# Substitutions at the interface of a nanobody and a bacterial domain

The surface covered by the nanobody (VHH) lay mainly along two stretches of β-strand, with adjoining loops and one helical residue, on a bacterial gamma-butyrobetaine hydroxylase-like N-terminal domain-containing protein.

Target sequence: MAGLNPQTPVPTELKLHRKSGVLSVTFNDGKAFNFPCEFLRVYSPSAEVRGHEPGQEILQTGKKNVTITHIEPIGRYAVRLDFSDGHNTGLYSWDLLYDYGLNQETMWQDYLQRLQAASGSRETG

Starting nanobody: EVQLVESGGGLVKPGGSLRLSCAASGFAVSSRNMAWFRQAPGKEREFVSAIWTSGIFVYADSVKGRFTISRDNAKNSLYLQMNSLRAEDTAVYYCAAAEGDTGDNFPSGYVVWGQGTLVTVSS

Computed backbone of the complex, before any changes:
């Protein structure tokens, strides 16, 4: 659940790097994070990726070259990210993006391990 | 009547700076997501930058670190400060307003458009 409270950091700036495939987010506490589009895509909070119950996450493959095509504000608490592969059902709340920023390296290594264990690939086709 | 009028375009040398202005009438610039787009000859209209009603700034990668969007609520105006200009920045620049706090980095998300102001970057 995207739980926002008065102490939750909020973004002041978003920069979309289509060419390098990076979304940069600067928060009002001075922290800034650079998210590869692939990272955001494979960790999309949508049910298509997370499943309907804990532990039912659906491993995303073939997303190495996915980019963000649209950023749509959702109220004052989140963005919807539209990806070049057609995925557009993930809502990224500010607290989610902040948590992702703090844990990005660990999450990325976990994804790579899960990918290897499933004999999957980041490459399309 | 809702209108946007751009000004400040012109001819500038590479590495130079230019400041575009967009005067809004018929609505408060703080009440809508506001954006700059540009269109070079023979190309589709391209997102440049936006400022949302929440105060969040959004920038395209092609202008990262060189362009700064701002608004002045007292003058009901939107601005684009363009620094370190390059030949590829040559385009007609458009000011646009969404319907309220909607709108994304795509032209179809915007319902009010200015007439455009030409920026030419040339030696």
């Amino acid at each position: 659940m995207a739980g926002l409270n008065p102490q939750t950091p909020v973004p002041t700036e978003l920069k979309l790097h289509r060419k390098s495939g990076v979304l940069s987010v600067t928060f009002n506490d001075g922290k800034a994070f650079n998210f590869p589009c692939e990272f955001l895509r494979v960790y999309s909070p949508s049910a298509e990726v997370r499943g309907h119950e804990p532990g039912q996450e659906i491993l995303q493959t073939g997303k190495k070259n996915v980019t963000i095509t649209h950023i749509e504000p959702i109220g004052r608490y989140a963005v919807r990210l539209d990806f070049s592969d057609g995925h557009n059902t993930g809502l990224y709340s500010w607290d989610l993006l902040y948590d992702y920023g703090l844990n990005q390296e660990t999450m990325w290594q976990d994804y790579l391990q899960r990918l290897q264990a499933a004999s999957g690939s980041r490459e399309t086709g | 009547e809702v209108q946007l009028v751009e000004s400040g375009g012109g001819l500038v040398k590479p590495g130079g700076s230019l400041r575009l202005s967009c005067a809004a009438s018929g609505f408060a610039v703080s009440s809508r997501n506001m954006a700059w787009f540009r269109q070079a000859p023979g190309k589709e209209r391209e997102f440049v930058s936006a400022i949302w009603t929440s105060g969040i700034f959004v920038y395209a990668d092609s202008v990262k670190g060189r362009f700064t969007i701002s608004r002045d609520n007292a003058k009901n105006s939107l601005y684009l400060q363009m620094n370190s200009l390059r030949a590829e920045d040559t385009a007609v620049y458009y000011c646009a307003a969404a319907e309220g706090d909607t709108g994304d980095n795509f032209p179809s998300g915007y319902v009010v458009w200015g007439q455009g102001t030409l920026v030419t970057v040339s030696s």

Residues are numbered sequentially along each chain, not by an antibody scheme. All structures and changes in binding were computed, and none was observed experimentally.

## Aspartate 104 to glycine

In the binder's CDR3, Asp104 rested against target Glu72. In silico, the glycine variant's affinity improved over the starting design, and the substitution was kept. Gly104 only grazed target Ile71, Glu72 and Pro73, so the gain may have come from removing a negative charge beside Glu72.

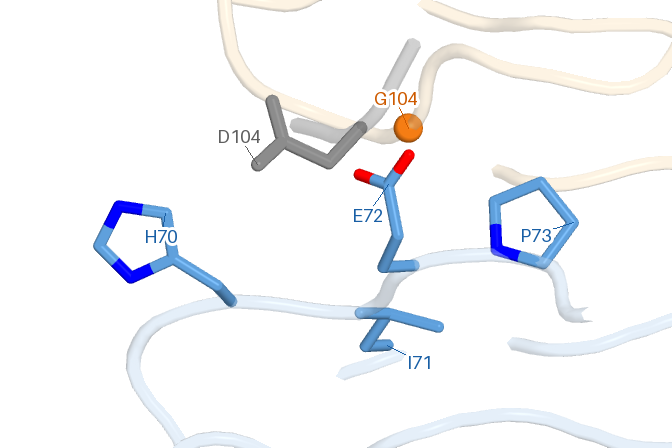
Aspartate 104 (gray) to glycine (orange), with target His70, Ile71, Glu72 and Pro73 in blue. Throughout, dashed lines are the polar contacts of just the one model drawn; only those that persist from model to model count as bonds in the text.

## Asparagine 105 to glutamine

Binder Asn105 hydrogen-bonded to the backbone of target Thr69 and Ile71 and lay against His70. Glutamine was predicted to bind worse than the best design so far. It retained the His70 and Ile71 contacts but lost Thr69, and binder Asp61 lost its backbone bond to target Leu16. New CDR3 contacts with target Glu72, Gly75 and Arg76 did not compensate, perhaps because the longer amide fitted poorly.

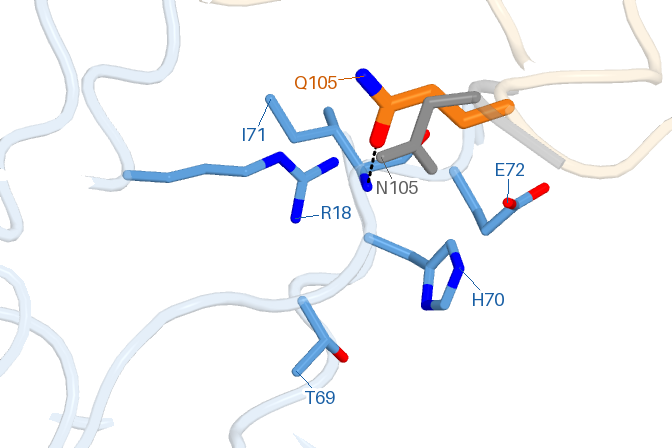
Asparagine 105 to glutamine, with target Thr69 to Glu72.

## Asparagine 105 to leucine

Leucine replaced the same hydrogen-bonding amide with a hydrocarbon. Applied to the best design so far, it disfavored modelled binding, and asparagine stayed. Leu105 touched target His70 and Ile71, but this packing apparently did not repay the lost hydrogen bonds.

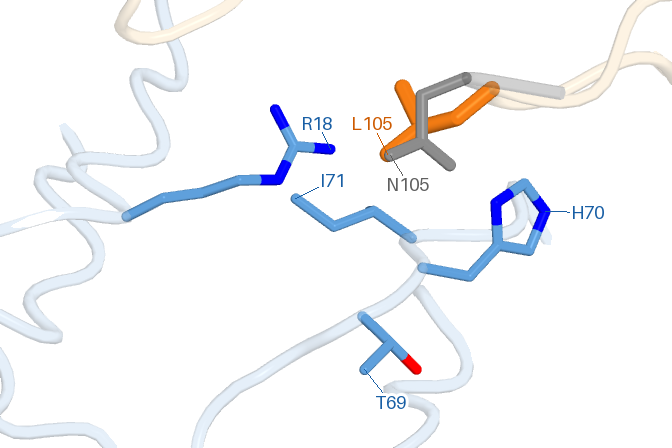
Asparagine 105 to leucine, with target Thr69, His70 and Ile71.

## Tryptophan 52 to tyrosine

In CDR2, Trp52 covered a hydrophobic patch formed by target Leu14, Ile71, Pro73 and Val79. With tyrosine, predicted affinity was sharply lowered, and tryptophan was retained. The variant could not be placed reliably on the target; a smaller ring bearing a polar hydroxyl probably suited this patch badly.

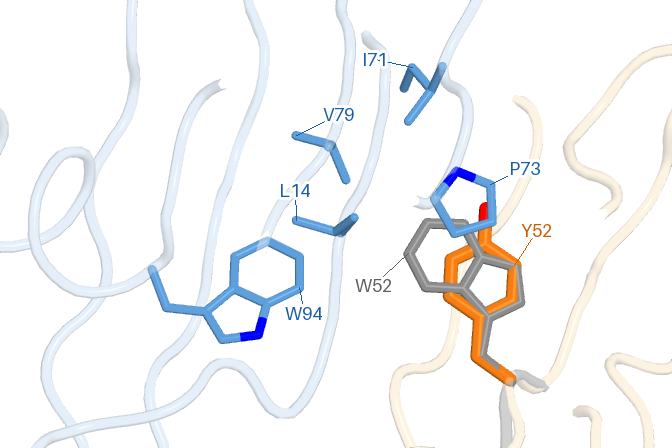
Tryptophan 52 to tyrosine, overlaid on the earlier pose, with target Leu14, Ile71, Pro73 and Val79.

## Isoleucine 56 to tyrosine

Ile56, also in CDR2, nestled among target Pro11, Leu14 and Trp94. The tyrosine variant's computed affinity declined steeply, and it was dropped. No dependable complex emerged, although the ring may simply have been too large for the space.

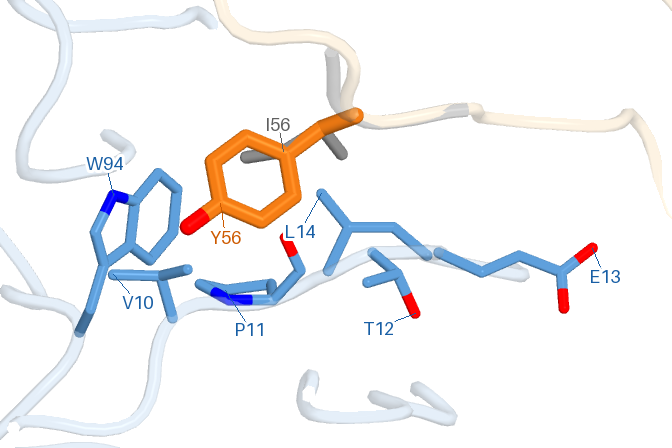
Isoleucine 56 to tyrosine, overlaid on the earlier pose, with target Pro11, Leu14 and Trp94.

## Phenylalanine 57 to histidine and glycine 103 to phenylalanine

Both binder residues made hydrogen bonds through their backbones, Phe57 to target Thr12 and Leu14, and Gly103 to target Glu72. The pair of substitutions was predicted to be far worse than the best design so far and was discarded. Its binding geometry was uncertain, and neither substitution could be blamed alone.

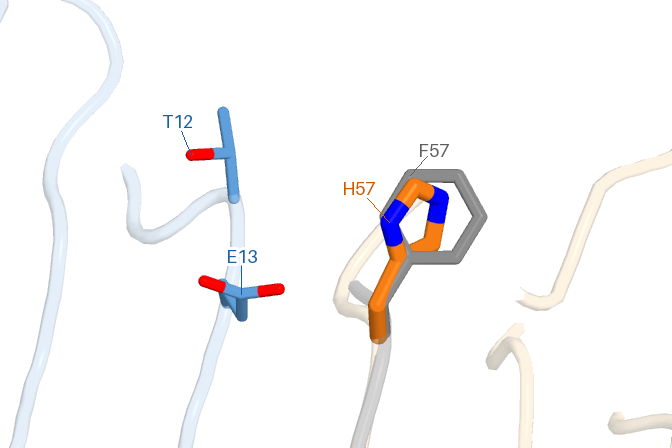
Phenylalanine 57 to histidine, with target Thr12 and Glu13.

## Aspartate 101 to methionine

Asp101 in CDR3 formed a salt bridge with target Arg76. Methionine was roughly neutral for modelled binding and was not adopted. It lay against target Gly75 and Arg76, while binder Tyr59 gained a backbone bond to target Leu16. Either the salt bridge contributed little or these contacts offset its loss.

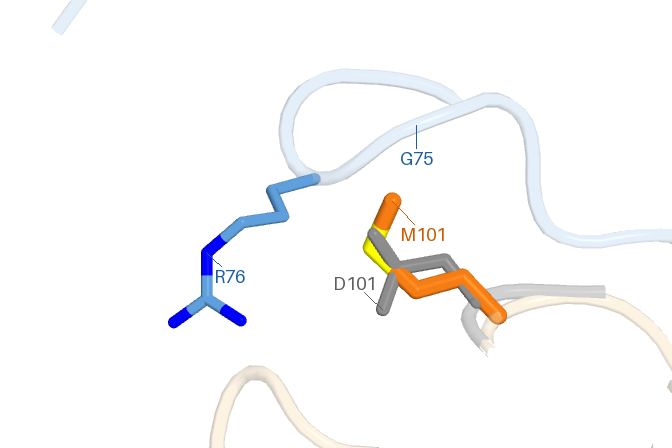
Aspartate 101 to methionine, with target Gly75 and Arg76.

## Isoleucine 56 to phenylalanine

This round put phenylalanine where Ile56 met target Pro11, Leu14 and Trp94. Expected affinity was greatly lowered, so isoleucine remained. No trustworthy pose was obtained, but because phenylalanine lacks tyrosine's hydroxyl, ring bulk or shape seemed their shared problem.

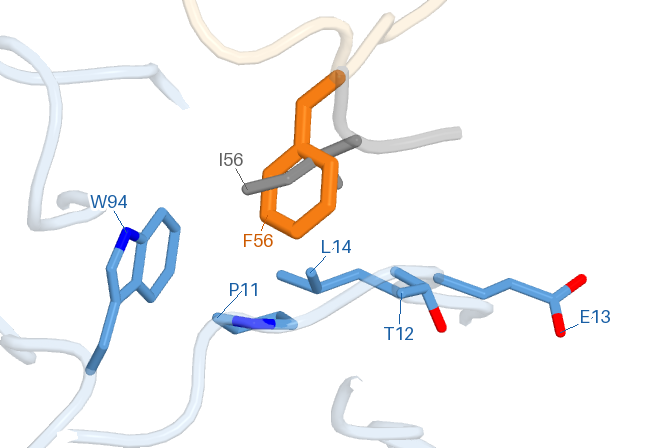
Isoleucine 56 to phenylalanine, with target Pro11, Leu14 and Trp94.

## Phenylalanine 106 to arginine

Phe106 in CDR3 leaned on target His70. In silico, the arginine variant's affinity improved, making it the best design so far. Arg106 preserved that packing, hydrogen-bonded to His70 and formed a salt bridge with target Asp82, which plausibly outweighed repulsion from target Arg80 nearby. Binder Tyr59 and Asn105 also gained backbone bonds to target Leu16 and Ile71, respectively.

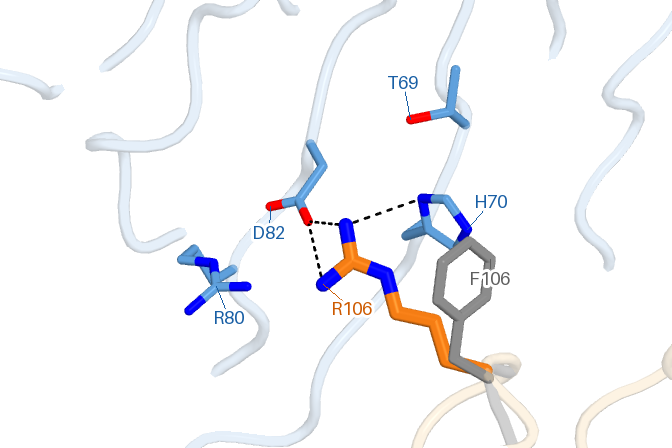
Phenylalanine 106 to arginine, with target His70, Arg80 and Asp82.

## Phenylalanine 57 to tryptophan

Binder Phe57 paired its backbone with those of target Thr12 and Leu14. Against the best design so far, tryptophan was predicted to be worse and was set aside. Both backbone bonds persisted, so the contacts did not explain the decline.

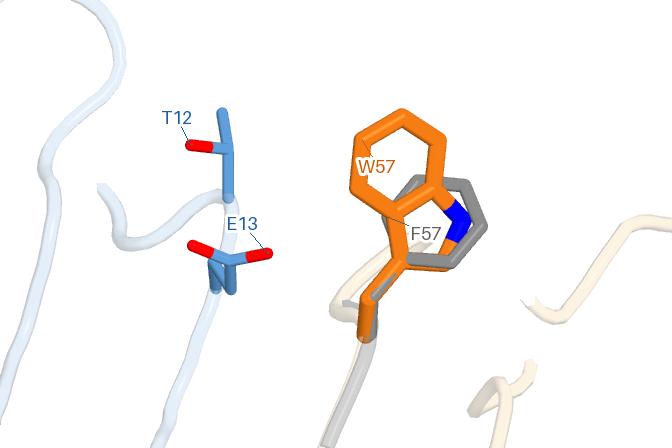
Phenylalanine 57 to tryptophan, with target Thr12 and Glu13.

## Asparagine 105 to isoleucine

Binder Asn105 now paired backbones with target Ile71, in addition to its original contacts with Thr69, His70 and Ile71. Isoleucine left modelled binding about the same and was not kept. It touched His70 and Ile71 without hydrogen bonds, and binder Arg106 was no longer close to target Arg80. That relief, or a β-branched side chain's preference for extended backbone, may have offset the lost bonds. Leucine had been tried before Arg106 was present, so the two isomers were not strictly comparable.

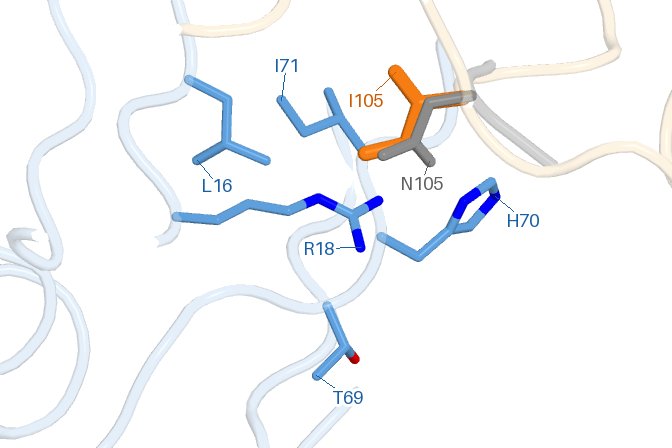
Asparagine 105 to isoleucine, with target Thr69, His70 and Ile71.

## Isoleucine 56 to tryptophan and arginine 106 to glutamate

Binder Ile56 sat against target Pro11, Leu14 and Trp94, while binder Arg106 engaged target His70 and Asp82. With both replaced, predicted affinity was far lower, and the variant was rejected. It had no reliable placement. Crowding at position 56 and repulsion between glutamate and Asp82 were both plausible but could not be separated.

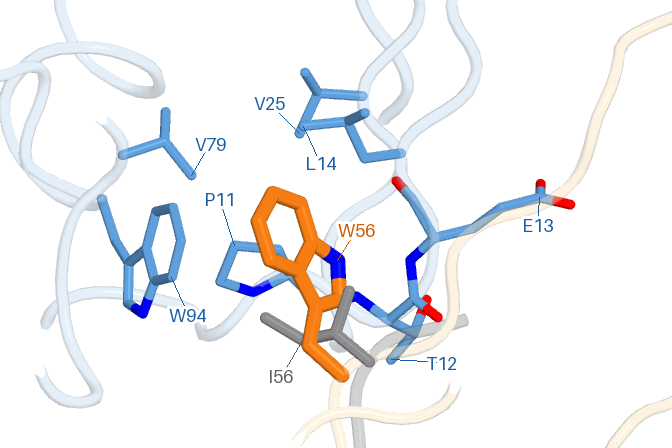
Isoleucine 56 to tryptophan, with target Pro11, Leu14 and Trp94.

## Aspartate 101 to glutamate

By this round, binder Asp101 only brushed target Pro73 and Arg76. The glutamate variant's computed affinity was on par with the best design so far, which stood unchanged. Glu101 reached Arg76 and formed a salt bridge, suggesting that this charge pair was worth little.

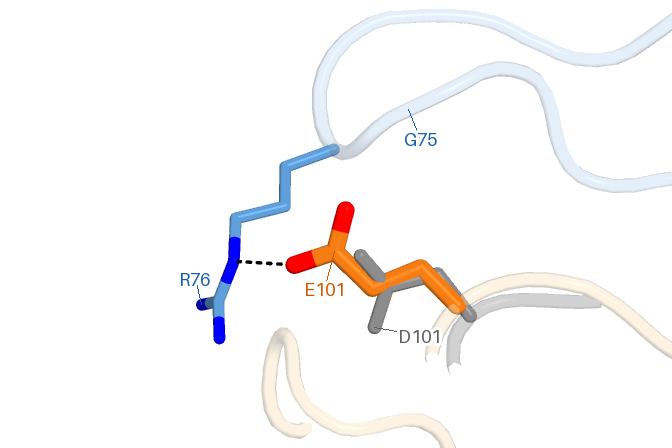
Aspartate 101 to glutamate, with target Gly75 and Arg76.

## Valine 58 to leucine and glycine 104 to leucine

Binder Val58 contacted target Leu14, and binder Gly104 skimmed target Ile71, Glu72 and Pro73. The prediction for the two leucines was much worse, and neither was retained. The complex could not be modelled with confidence; added bulk at either site might have pushed the partners apart.

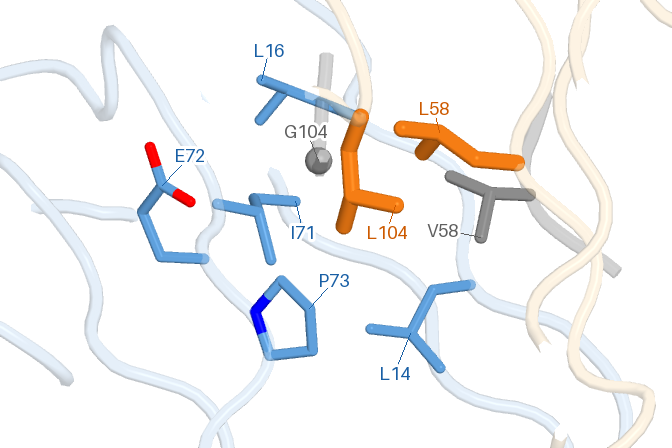
Valine 58 and glycine 104 to leucine, with target Leu14, Leu16 and Ile71 to Pro73.

## Tryptophan 52 to tyrosine in the Arg106 background

Binder Trp52 now covered target Leu14, Pro73 and Val79. Applied to this design, tyrosine strongly disfavored predicted binding and was again dropped. The pose was once more uncertain, and the new CDR3 contacts apparently could not make up for losing the indole.

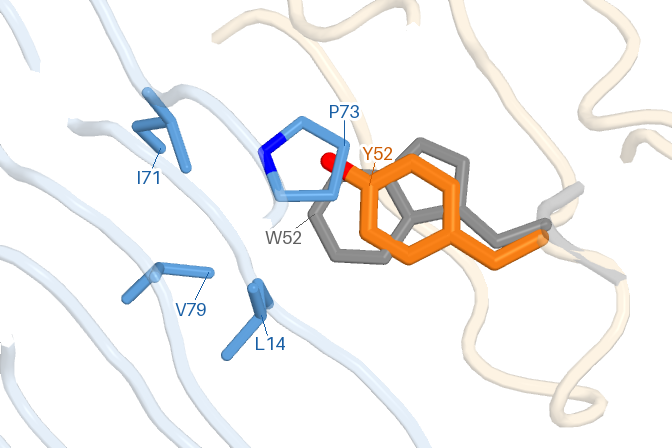
Tryptophan 52 to tyrosine, with target Leu14, Ile71, Pro73 and Val79.

## Tryptophan 52 to phenylalanine

Phenylalanine was next placed over the same three target residues. Expected affinity was lowered, though less severely than with tyrosine, and Trp52 stayed. Of the three, Phe52 reached only Pro73, while binder Asp101 gained a contact with target Gly75. The patch seemed to need a large ring, with tyrosine's hydroxyl imposing a further cost.

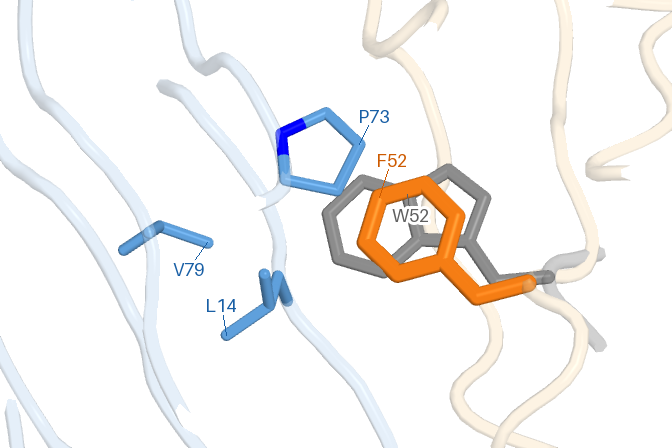
Tryptophan 52 to phenylalanine, with target Leu14, Pro73 and Val79.

## Phenylalanine 57 to tyrosine and glycine 104 to proline

Binder Phe57 bonded to the backbone of target Thr12 and Leu14, and binder Gly104 lightly touched target Ile71 to Pro73. In silico, the double variant's affinity declined greatly, and it was not carried forward. Tyr57 kept its bonds and Pro104 met target Glu72, but binder Asn105 lost its bond to target Thr69 and its backbone pairing with Ile71. Proline may have distorted CDR3, although its effect was not isolated.

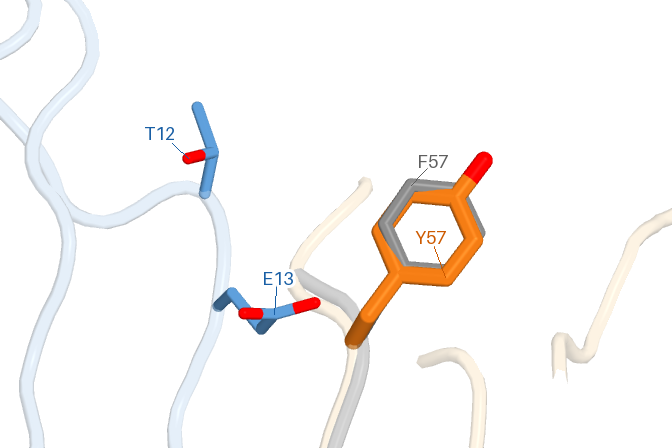
Phenylalanine 57 to tyrosine, with target Thr12 and Glu13.

## Serine 54 to threonine and asparagine 105 to threonine

Ser54 in CDR2 rested on target Arg76, while binder Asn105 engaged target Thr69, His70 and Ile71. The two threonines were predicted to bind better than the best design so far and were kept. Thr54 still touched Arg76. Thr105 gave up Thr69 but hydrogen-bonded to His70, retained the bonds to Ile71 and packed against it. Binder Gly104 and Arg106 gained backbone hydrogen bonds to target Glu72, whereas Arg106 lost its bond to His70 and binder Thr53 its backbone bond to Arg76. Threonine's combination of β-branching and a hydroxyl may have suited position 105, but neither substitution could be credited alone.

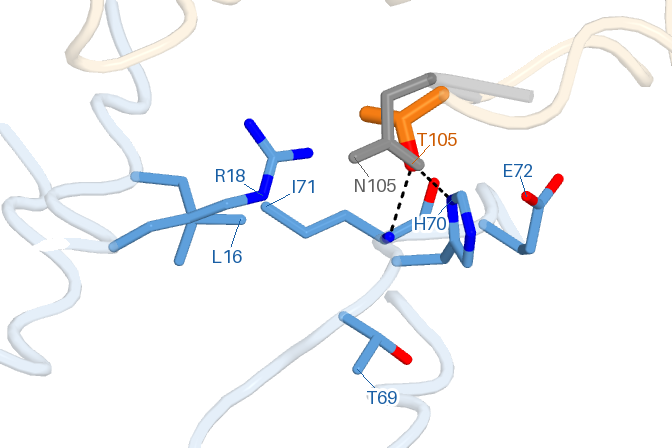
Asparagine 105 to threonine, with target Thr69 to Glu72.

## The resulting design and the target's preferences

The best design overall carried serine 54 to threonine, aspartate 104 to glycine, asparagine 105 to threonine and phenylalanine 106 to arginine. It was predicted to bind far better than the start, with a confidently modelled interface.

Final nanobody: EVQLVESGGGLVKPGGSLRLSCAASGFAVSSRNMAWFRQAPGKEREFVSAIWTTGIFVYADSVKGRFTISRDNAKNSLYLQMNSLRAEDTAVYYCAAAEGDTGGTRPSGYVVWGQGTLVTVSS

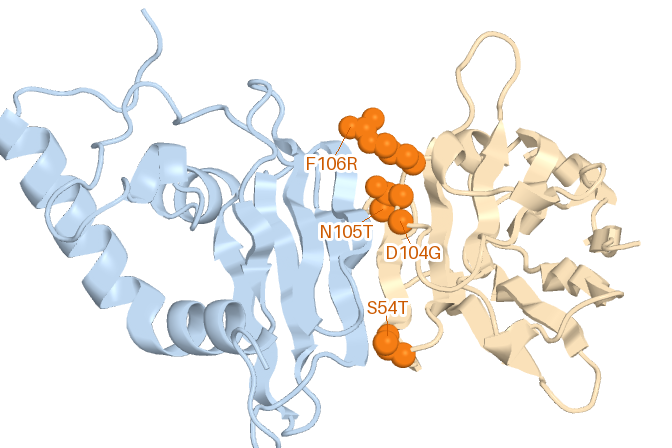
The final complex, with the target pale blue, the binder pale orange and side chains differing from the start as orange spheres.

The predictions favored a binder that paired its backbone with both target strands and covered the hydrophobic surface between them. Binder Phe57, Tyr59 and Asp61 bonded along target Thr12, Leu14 and Leu16, with binder Val58 against Leu14. Binder position 52 did best with a large indole over target Leu14, Pro73 and Val79, and position 56 with the compact, aliphatic isoleucine beside target Trp94. Smaller rings at 52, aromatic rings at 56 and tryptophan at 57 were the changes to avoid.

In CDR3, the predictions favored glycine over aspartate at 104, beside target Glu72, and arginine at 106, within reach of target Asp82. Position 105 accepted asparagine or a β-branched residue, with threonine favored in company with Thr54, while glutamine and leucine were disfavored. Position 101 was indifferent to the substitutions tried. Replacing Gly103 or Gly104, enlarging Val58 or reversing the charge at 106 occurred only in pairs with much poorer predicted binding, so each remained suspect without being individually implicated.